# Tuning a minibinder against a Leptospira DUF4180 protein

The target was a DUF4180 domain-containing protein from Leptospira adleri, possibly just one domain of it. Its binding site combined helical surface with neighbouring loops, and its partner was a 91-residue helical minibinder.

Target sequence: MKEIMTEKGMFALFQEGEIYLEDPNSFLEAAYSTSSETMIFSKSNFHEKFYDLRSGFAGEILQKIANYKLRMIILGDFSEYNSKSFQDFIYESNQSGKVIFASDLEEALKLLR

Starting binder: HRRRRRRRLREELAGYTLEELEALHRRTRFELYQVMKRYGLTAEANELFAEADKALEKINAEDNEELRKELLMQLIEDLREAIEEVRRANQ

The predicted pose of the binder on its target:
């Protein structure tokens, strides 16, 4: 994990392959590894079930984010997930400004609140 | 000693906003986790934090903001005491 300074504060950057988020505990361990409220992950850092809303995994992570008052950025290409439910989820999540799905950090910074 | 420190901490935090207390809570958890990890206590940290999470859920559900602040200050105090205990026990 690398801490980076941005225009919106100090973020904890996890590089691709650096961490594997397969359950809520692995996510909380990542959150506890930094004093930053904002973490940056790559799409591939999450177990694929995160992107299957029926698994409930995304909901569990969002609950932890809300409870701990965190923010999260997930960088990658999400075009393969073109179901209406997933697209609605990304749209609502980006509108909240707390959990951002974006292609790169510059785009994410525009959406983050 | 402990009673005096808790009173001083409460006096210091009395002027904090809820947002400032939330930020302090996250920093305090980070510090506690780092101390416990240093001593190979990450499994114990996960168990302790699971209990602290239950308390935090109740705090976040409390409608009275002043009561939420009071409970959050108490949680922060308990975590700071845990940090001191872990350091003392593993020196």
């Amino acid at each position: 994990m690398k801490e980076i300074m941005t225009e919106k504060g100090m973020f904890a950057l996890f590089q691709e392959g650096e961490i594997y988020l397969e359950d809520p505990n692995s996510f909380l361990e990542a959150a506890y590894s930094t004093s930053s409220e904002t973490m940056i992950f790559s799409k591939s850092n999450f177990h694929e079930k995160f992107y299957d809303l029926r698994s409930g995994f995304a909901g569990e992570i969002l609950q932890k984010i809300a409870n701990y008052k965190l923010r999260m950025i997930i960088l990658g290409d999400f075009s393969e997930y073109n179901s209406k439910s997933f697209q609605d989820f990304i749209y609502e999540s980006n509108q909240s400004g707390k959990v951002i799905f974006a292609s790169d950090l510059e785009e994410a910074l525009k959406l983050l609140r | 000693h402990r009673r005096r420190r808790r009173r001083r901490l409460r006096e210091e935090l009395a002027g904090y906003t809820l947002e400032e207390l939330e930020a302090l809570h996250r920093r305090t958890r980070f510090e506690l986790y780092q101390v416990m990890k240093r001593y190979g206590l990450t499994a114990e940290a996960n168990e302790l934090f699971a209990e602290a999470d239950k308390a935090l859920e109740k705090i976040n559900a409390e409608d009275n903001e002043e009561l939420r602040k009071e409970l959050l200050m108490q949680l922060i105090e308990d975590l700071r005491e845990a940090i001191e205990e872990v350091r003392r026990a593993n020196q």

At the outset, binder helix 2 lay against target Tyr32 through Ser35, Glu37, Tyr68 and Lys69, while helix 3 met Tyr32, Asn67 and Tyr68. Each mutant was built from, and compared with, the best design so far, called the working design. All structures and binding effects here were predicted by a model, not measured in a laboratory.

1. With R26K and F49W engineered into the binder, the target was predicted to find it a far looser partner. Binder Arg26 had formed a salt bridge with target Glu37 and hydrogen bonds to the backbone of Tyr68 and Lys69, while binder Phe49 rested on target Tyr32. The mutant could not be placed reliably. Lysine's shorter reach or tryptophan's bulk could have been responsible, and both were discarded.

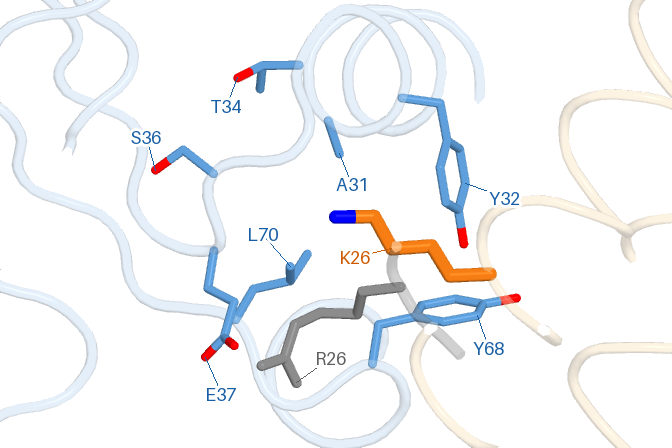
R26K near target Tyr32, Glu37 and Tyr68, with the old side chain gray, the new one orange and target residues blue. Each close-up shows one of several predicted models, with close polar atoms joined by dashes; the text goes by what most predictions agree on, which may be fewer bonds.

2. Think of Y33W as a large upgrade to predicted binding. On helix 2, binder Tyr33 had packed against target Tyr32, and tryptophan reached Glu29 as well. Its broader ring probably covered more of the target helix, outweighing the loss of hydrogen bonds from binder Arg26 and Gln34 to the target backbone. This became the working design.

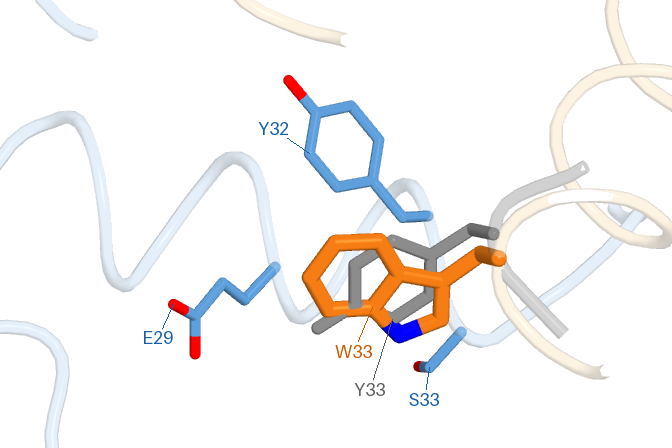
Y33W beside target Glu29, Tyr32 and Ser33.

3. The L67E substitution sharply reduced predicted affinity and was dropped. Neither residue at this helix 4 position made steady contact with the target, so contacts did not explain the result. A charge in place of leucine may have disturbed the binder's own packing.

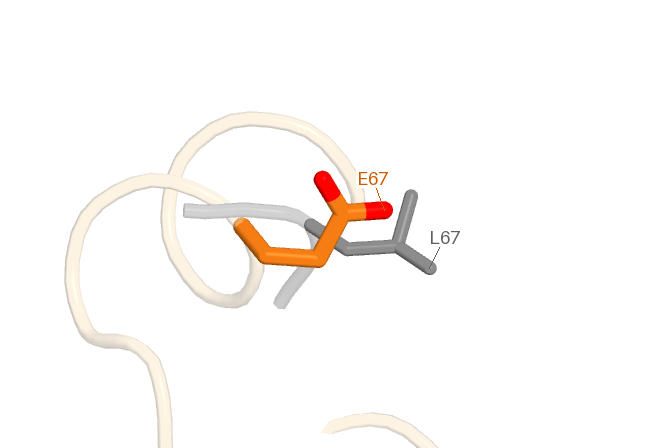
L67E, with no target residue close enough to draw.

4. In this model, R29V with N46M appeared to leave the binder better at binding. On helix 2, Arg29 had packed against target Tyr32 and Tyr68, and valine kept only Tyr32. On helix 3, Asn46 had grazed target Asn25 and Glu29, whereas methionine settled against Asn25 and Tyr32. Binder Glu57 also gained a hydrogen bond to target Gln63. A more hydrophobic surround may have suited Tyr32, though neither mutation could be credited alone. Both were carried forward.

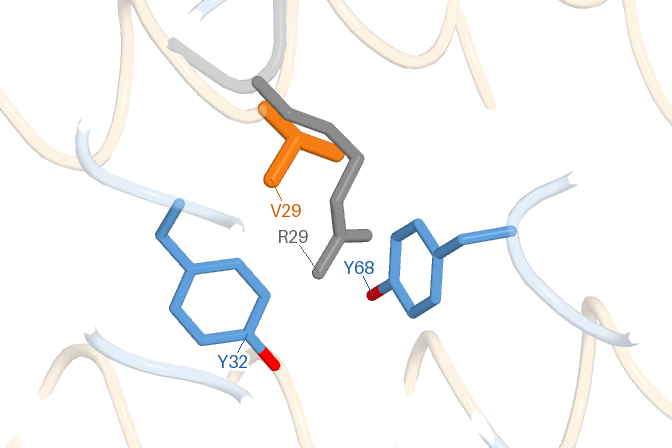
R29V beside target Tyr32 and Tyr68.

5. The computed outcome of D53E for target engagement was an improvement. Asp53 on helix 3 had touched and hydrogen-bonded to target Tyr68. Glutamate packed against both Tyr68 and Lys64 and formed a salt bridge with the lysine, probably thanks to its extra methylene. The mutation was kept, although binder Arg26 lost its salt bridge to target Glu37, and binder Glu57 its bond to Gln63.

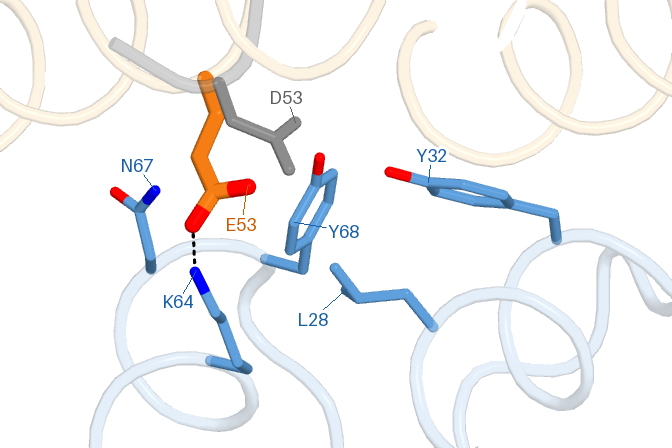
D53E among target Tyr32, Lys64, Asn67 and Tyr68.

6. By the model's reckoning, the mutant with R26Q and E57V was a far weaker binder than the working design. Binder Arg26 had still leaned on target Glu37, and binder Glu57 had shared a backbone hydrogen bond with target Asn67. No dependable complex emerged. Removing either charge might have hurt, and neither mutation was kept.

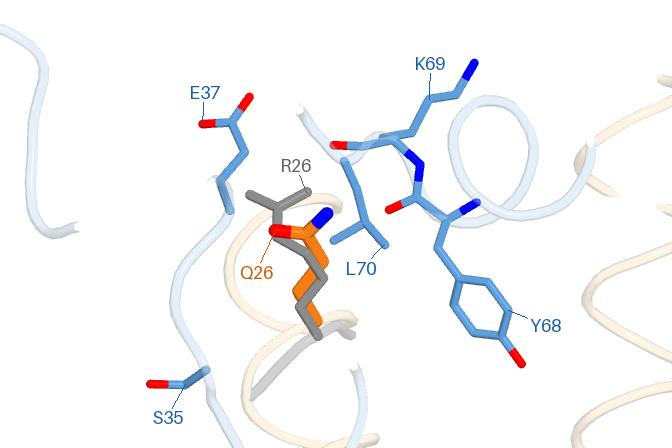
R26Q laid onto the earlier design's pose, near target Ser35, Glu37, Tyr68 and Lys69.

7. With N64D built in, the target was expected to find the binder an essentially unchanged partner. This binder loop position had no lasting target contact as either amide or acid, which probably explained the tolerance. The working design kept asparagine.

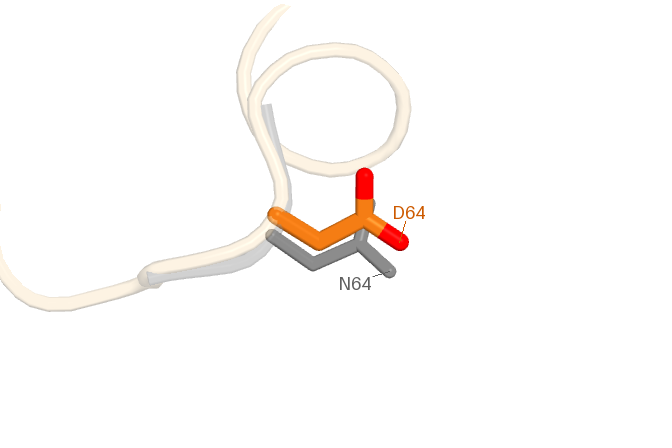
N64D, with no target residue within drawing range.

8. Think of L48Y as roughly neutral for modelled binding. Although it sat next to binder Phe49 on helix 3, neither leucine nor tyrosine steadily engaged the target. The added ring apparently had nothing to offer the interface and was not retained.

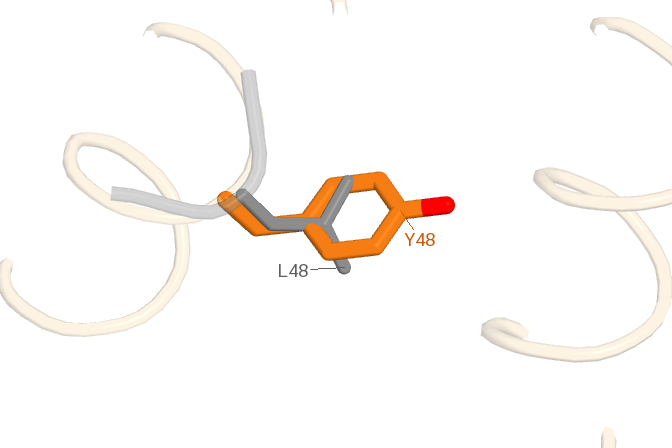
L48Y, with no target residue near enough to show.

9. The F30S substitution was about neutral for predicted affinity. Phe30 on helix 2 had covered target Ser33, Thr34 and Ser35. Serine touched Ser35 and hydrogen-bonded to the backbone of target Tyr32, while binder Arg27 gained packing against Ser35. These contacts may have compensated for the missing ring on this polar patch. Phe30 stayed.

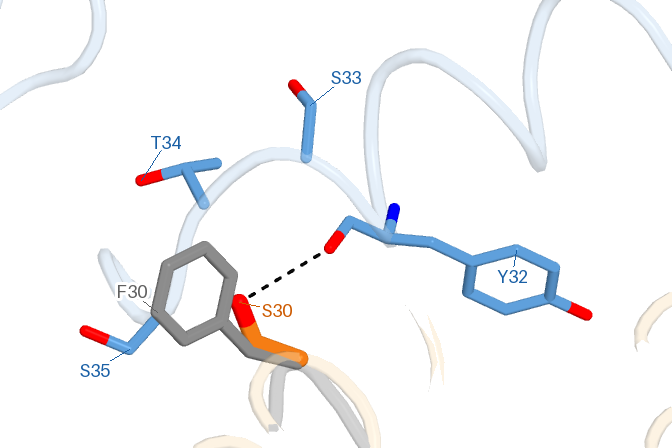
F30S beside target Tyr32, Ser33, Thr34 and Ser35.

10. In this model, F30V appeared to leave the binder much worse at binding, and it was set aside. Valine touched target Tyr32 instead of Ser33 through Ser35, offering neither phenylalanine's reach nor serine's hydroxyl. Binder Arg26 traded packing for a salt bridge with target Glu37, but binder Met46 lost its hold on target Asn25 and Tyr32, suggesting a wider shift in fit.

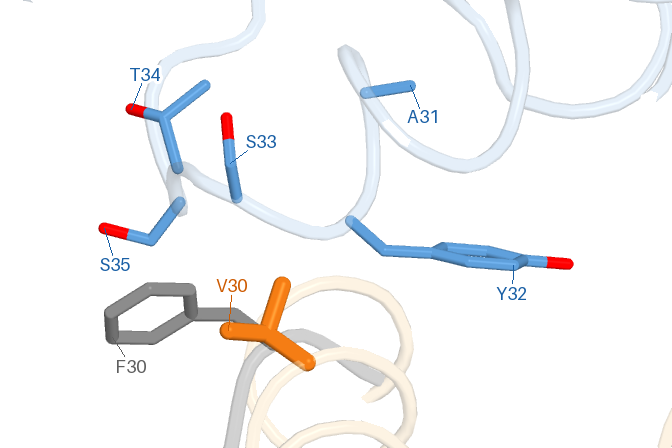
F30V beside target Ala31 through Ser35.

11. For R7G, the predicted outcome for target engagement was little or no change. Neither residue at this helix 1 position held a target contact. Glycine tends to loosen helices, but that seemed to matter little here. The working design retained Arg7.

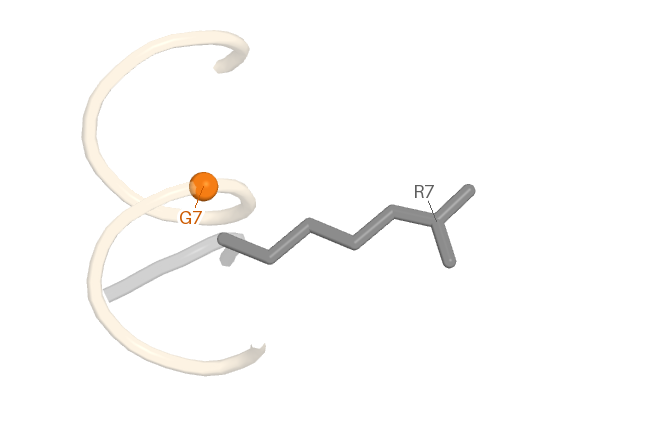
R7G, with no target residue close enough to appear.

12. By the model's reckoning, the F30M mutant bound far more weakly than the working design, which stood. Methionine packed against target Ser33, Thr34 and Ser35 as phenylalanine had, so local contacts did not explain the loss. As with valine, however, binder Arg26 regained its salt bridge to target Glu37 while binder Met46 let go of target Asn25 and Tyr32. That shared loss of packing was a plausible cause.

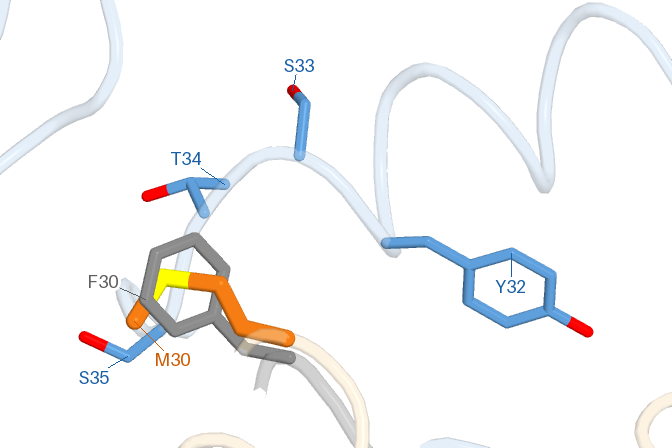
F30M next to target Tyr32, Ser33, Thr34 and Ser35.

13. With R26Y introduced, the target was predicted to find the binder a much looser partner. Binder Arg26 had rested against target Glu37, and the tyrosine mutant found no convincing placement. This mutation isolated position 26, suggesting that a flexible, positive side chain suited the acidic neighbour better than a rigid ring, even without a salt bridge. Arginine remained.

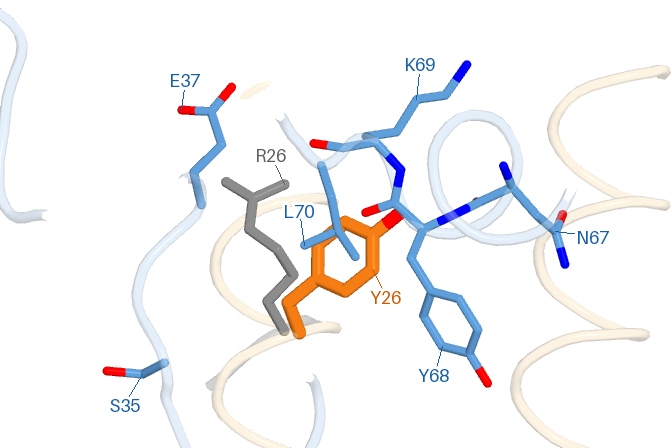
R26Y laid onto the earlier design's pose, near target Glu37, Tyr68 and Lys69.

14. Think of W33K as a steep downgrade to computed binding. Binder Trp33 had spanned target Glu29 and Tyr32, and with lysine the docking became uncertain. Lysine could in principle pair with Glu29, but the order of tryptophan over both tyrosine and lysine suggested that broad aromatic surface mattered more. Trp33 was retained.

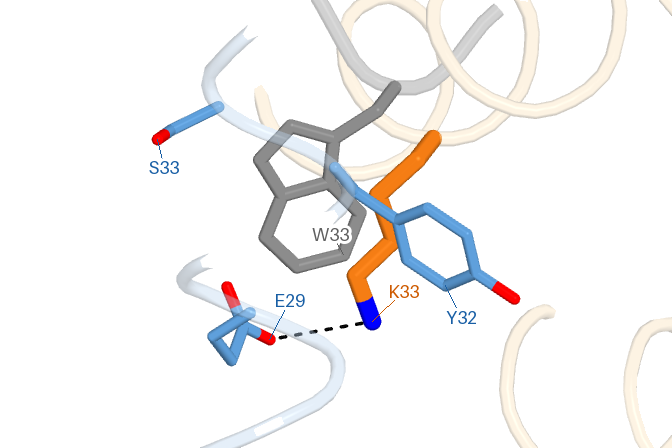
W33K next to target Glu29, Tyr32 and Ser33.

15. Together, the R27E and L56F substitutions greatly reduced predicted affinity. Binder Arg27 had only brushed target Ser35, whereas binder Leu56 nestled against target Asn67 and Tyr68. The mutant gave no trustworthy arrangement. Crowding by phenylalanine and a charge reversal near an acidic target loop were both possible causes, and the pair was dropped.

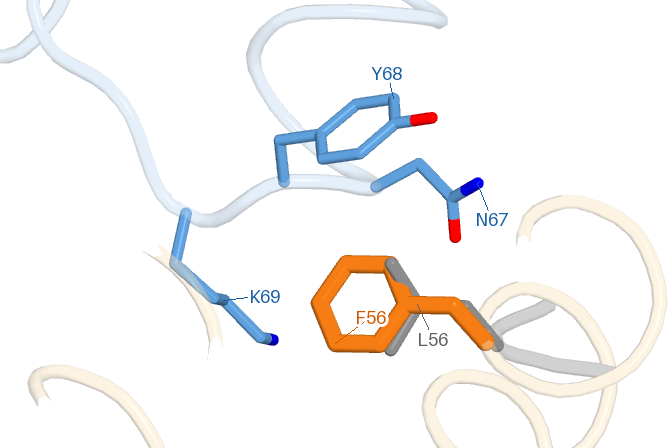
L56F laid onto the earlier design's pose, beside target Asn67, Tyr68 and Lys69.

16. The modelled outcome of E53F for target engagement was a heavy loss. Binder Glu53 had packed against target Lys64 and Tyr68 and paired with the lysine's charge. Phenylalanine, which left the complex poorly defined, could not supply that salt bridge and may also have been too bulky. Glutamate stayed.

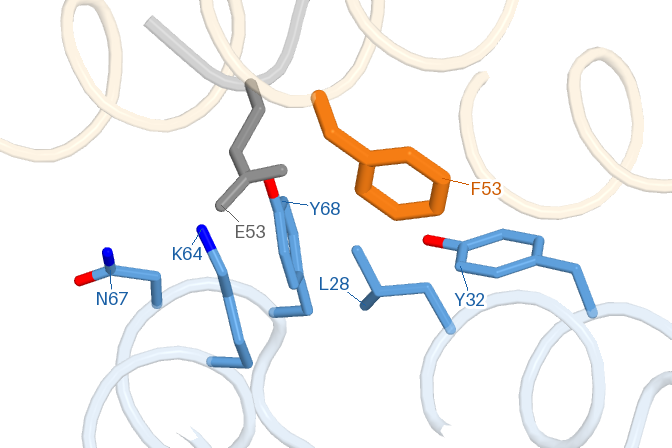
E53F among target Leu28, Tyr32, Lys64 and Tyr68.

17. By the model's reckoning, the N60F mutant was a far weaker binder than the working design. Asn60 on helix 3 had hydrogen-bonded to both the side chain and backbone of target Asn67. With phenylalanine there was no reliable binding geometry, plausibly because a nonpolar ring could not replace the amide's bonds. The mutation was rejected.

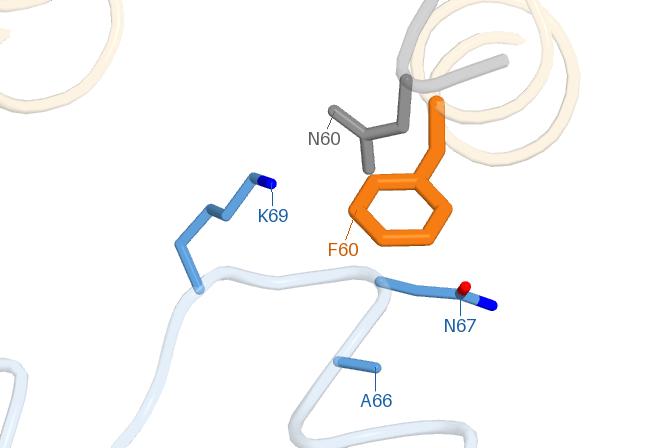
N60F beside target Ala66, Asn67 and Lys69.

18. With E22K and F49Y engineered in, the target was expected to find the binder a far looser partner. Binder Glu22 had lain against target Lys69, and binder Phe49 against target Tyr32. The model could not settle on a placement for the mutant. Repulsion between lysines or a poorly accommodated hydroxyl might have been responsible, but the effects could not be separated. Neither was kept.

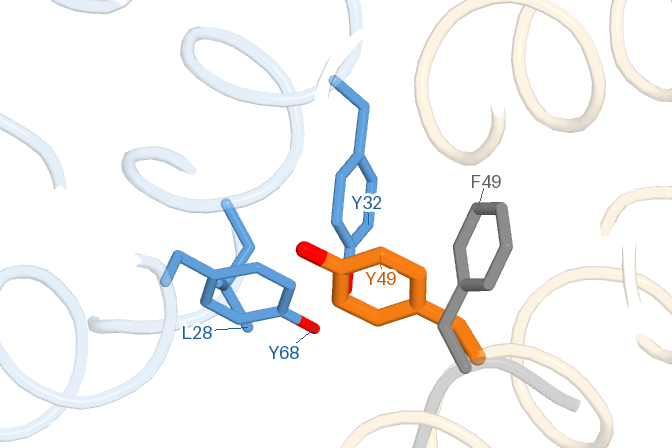
F49Y laid onto the earlier design's pose, near target Leu28, Tyr32 and Tyr68.

The best design was mutant 5, carrying Y33W, R29V, N46M and D53E. It had a confidently modelled interface and was predicted to bind far better than the start.

Final binder: HRRRRRRRLREELAGYTLEELEALHRRTVFELWQVMKRYGLTAEAMELFAEAEKALEKINAEDNEELRKELLMQLIEDLREAIEEVRRANQ

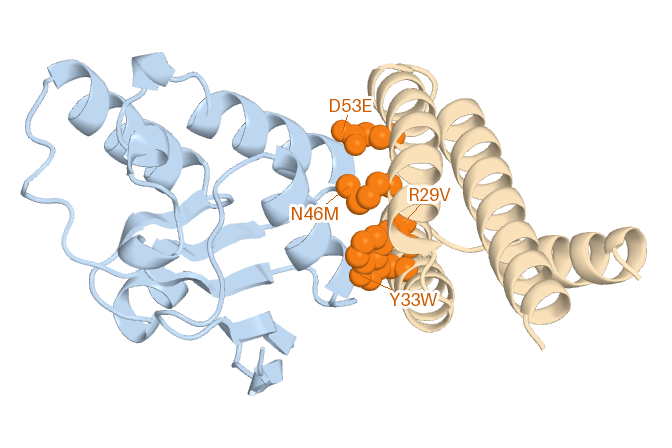
The final complex, with the target pale blue, the binder pale orange and side chains that differ from the start as orange spheres.

The predictions favored a binder that surrounded target Tyr32 with hydrophobic side chains from helices 2 and 3: a broad tryptophan at 33, Phe49, and Val29 and Met46, which were tested only together. Along target Lys64, Asn67 and Tyr68, they favored a long acidic side chain at binder position 53 and a hydrogen-bonding amide at 60, with Leu56 packed between them. Facing the target's loops, arginine was preferred at 26, and phenylalanine or serine served about equally at 30.

They disfavored aromatic rings at binder positions 26, 53 and 60, lysine at 33, valine or methionine at 30, and glutamate at 67, even though that position lay off the interface. Mutations at 22, 27, 49, 56 and 57 were tried only in losing pairs, so their individual costs remained unknown.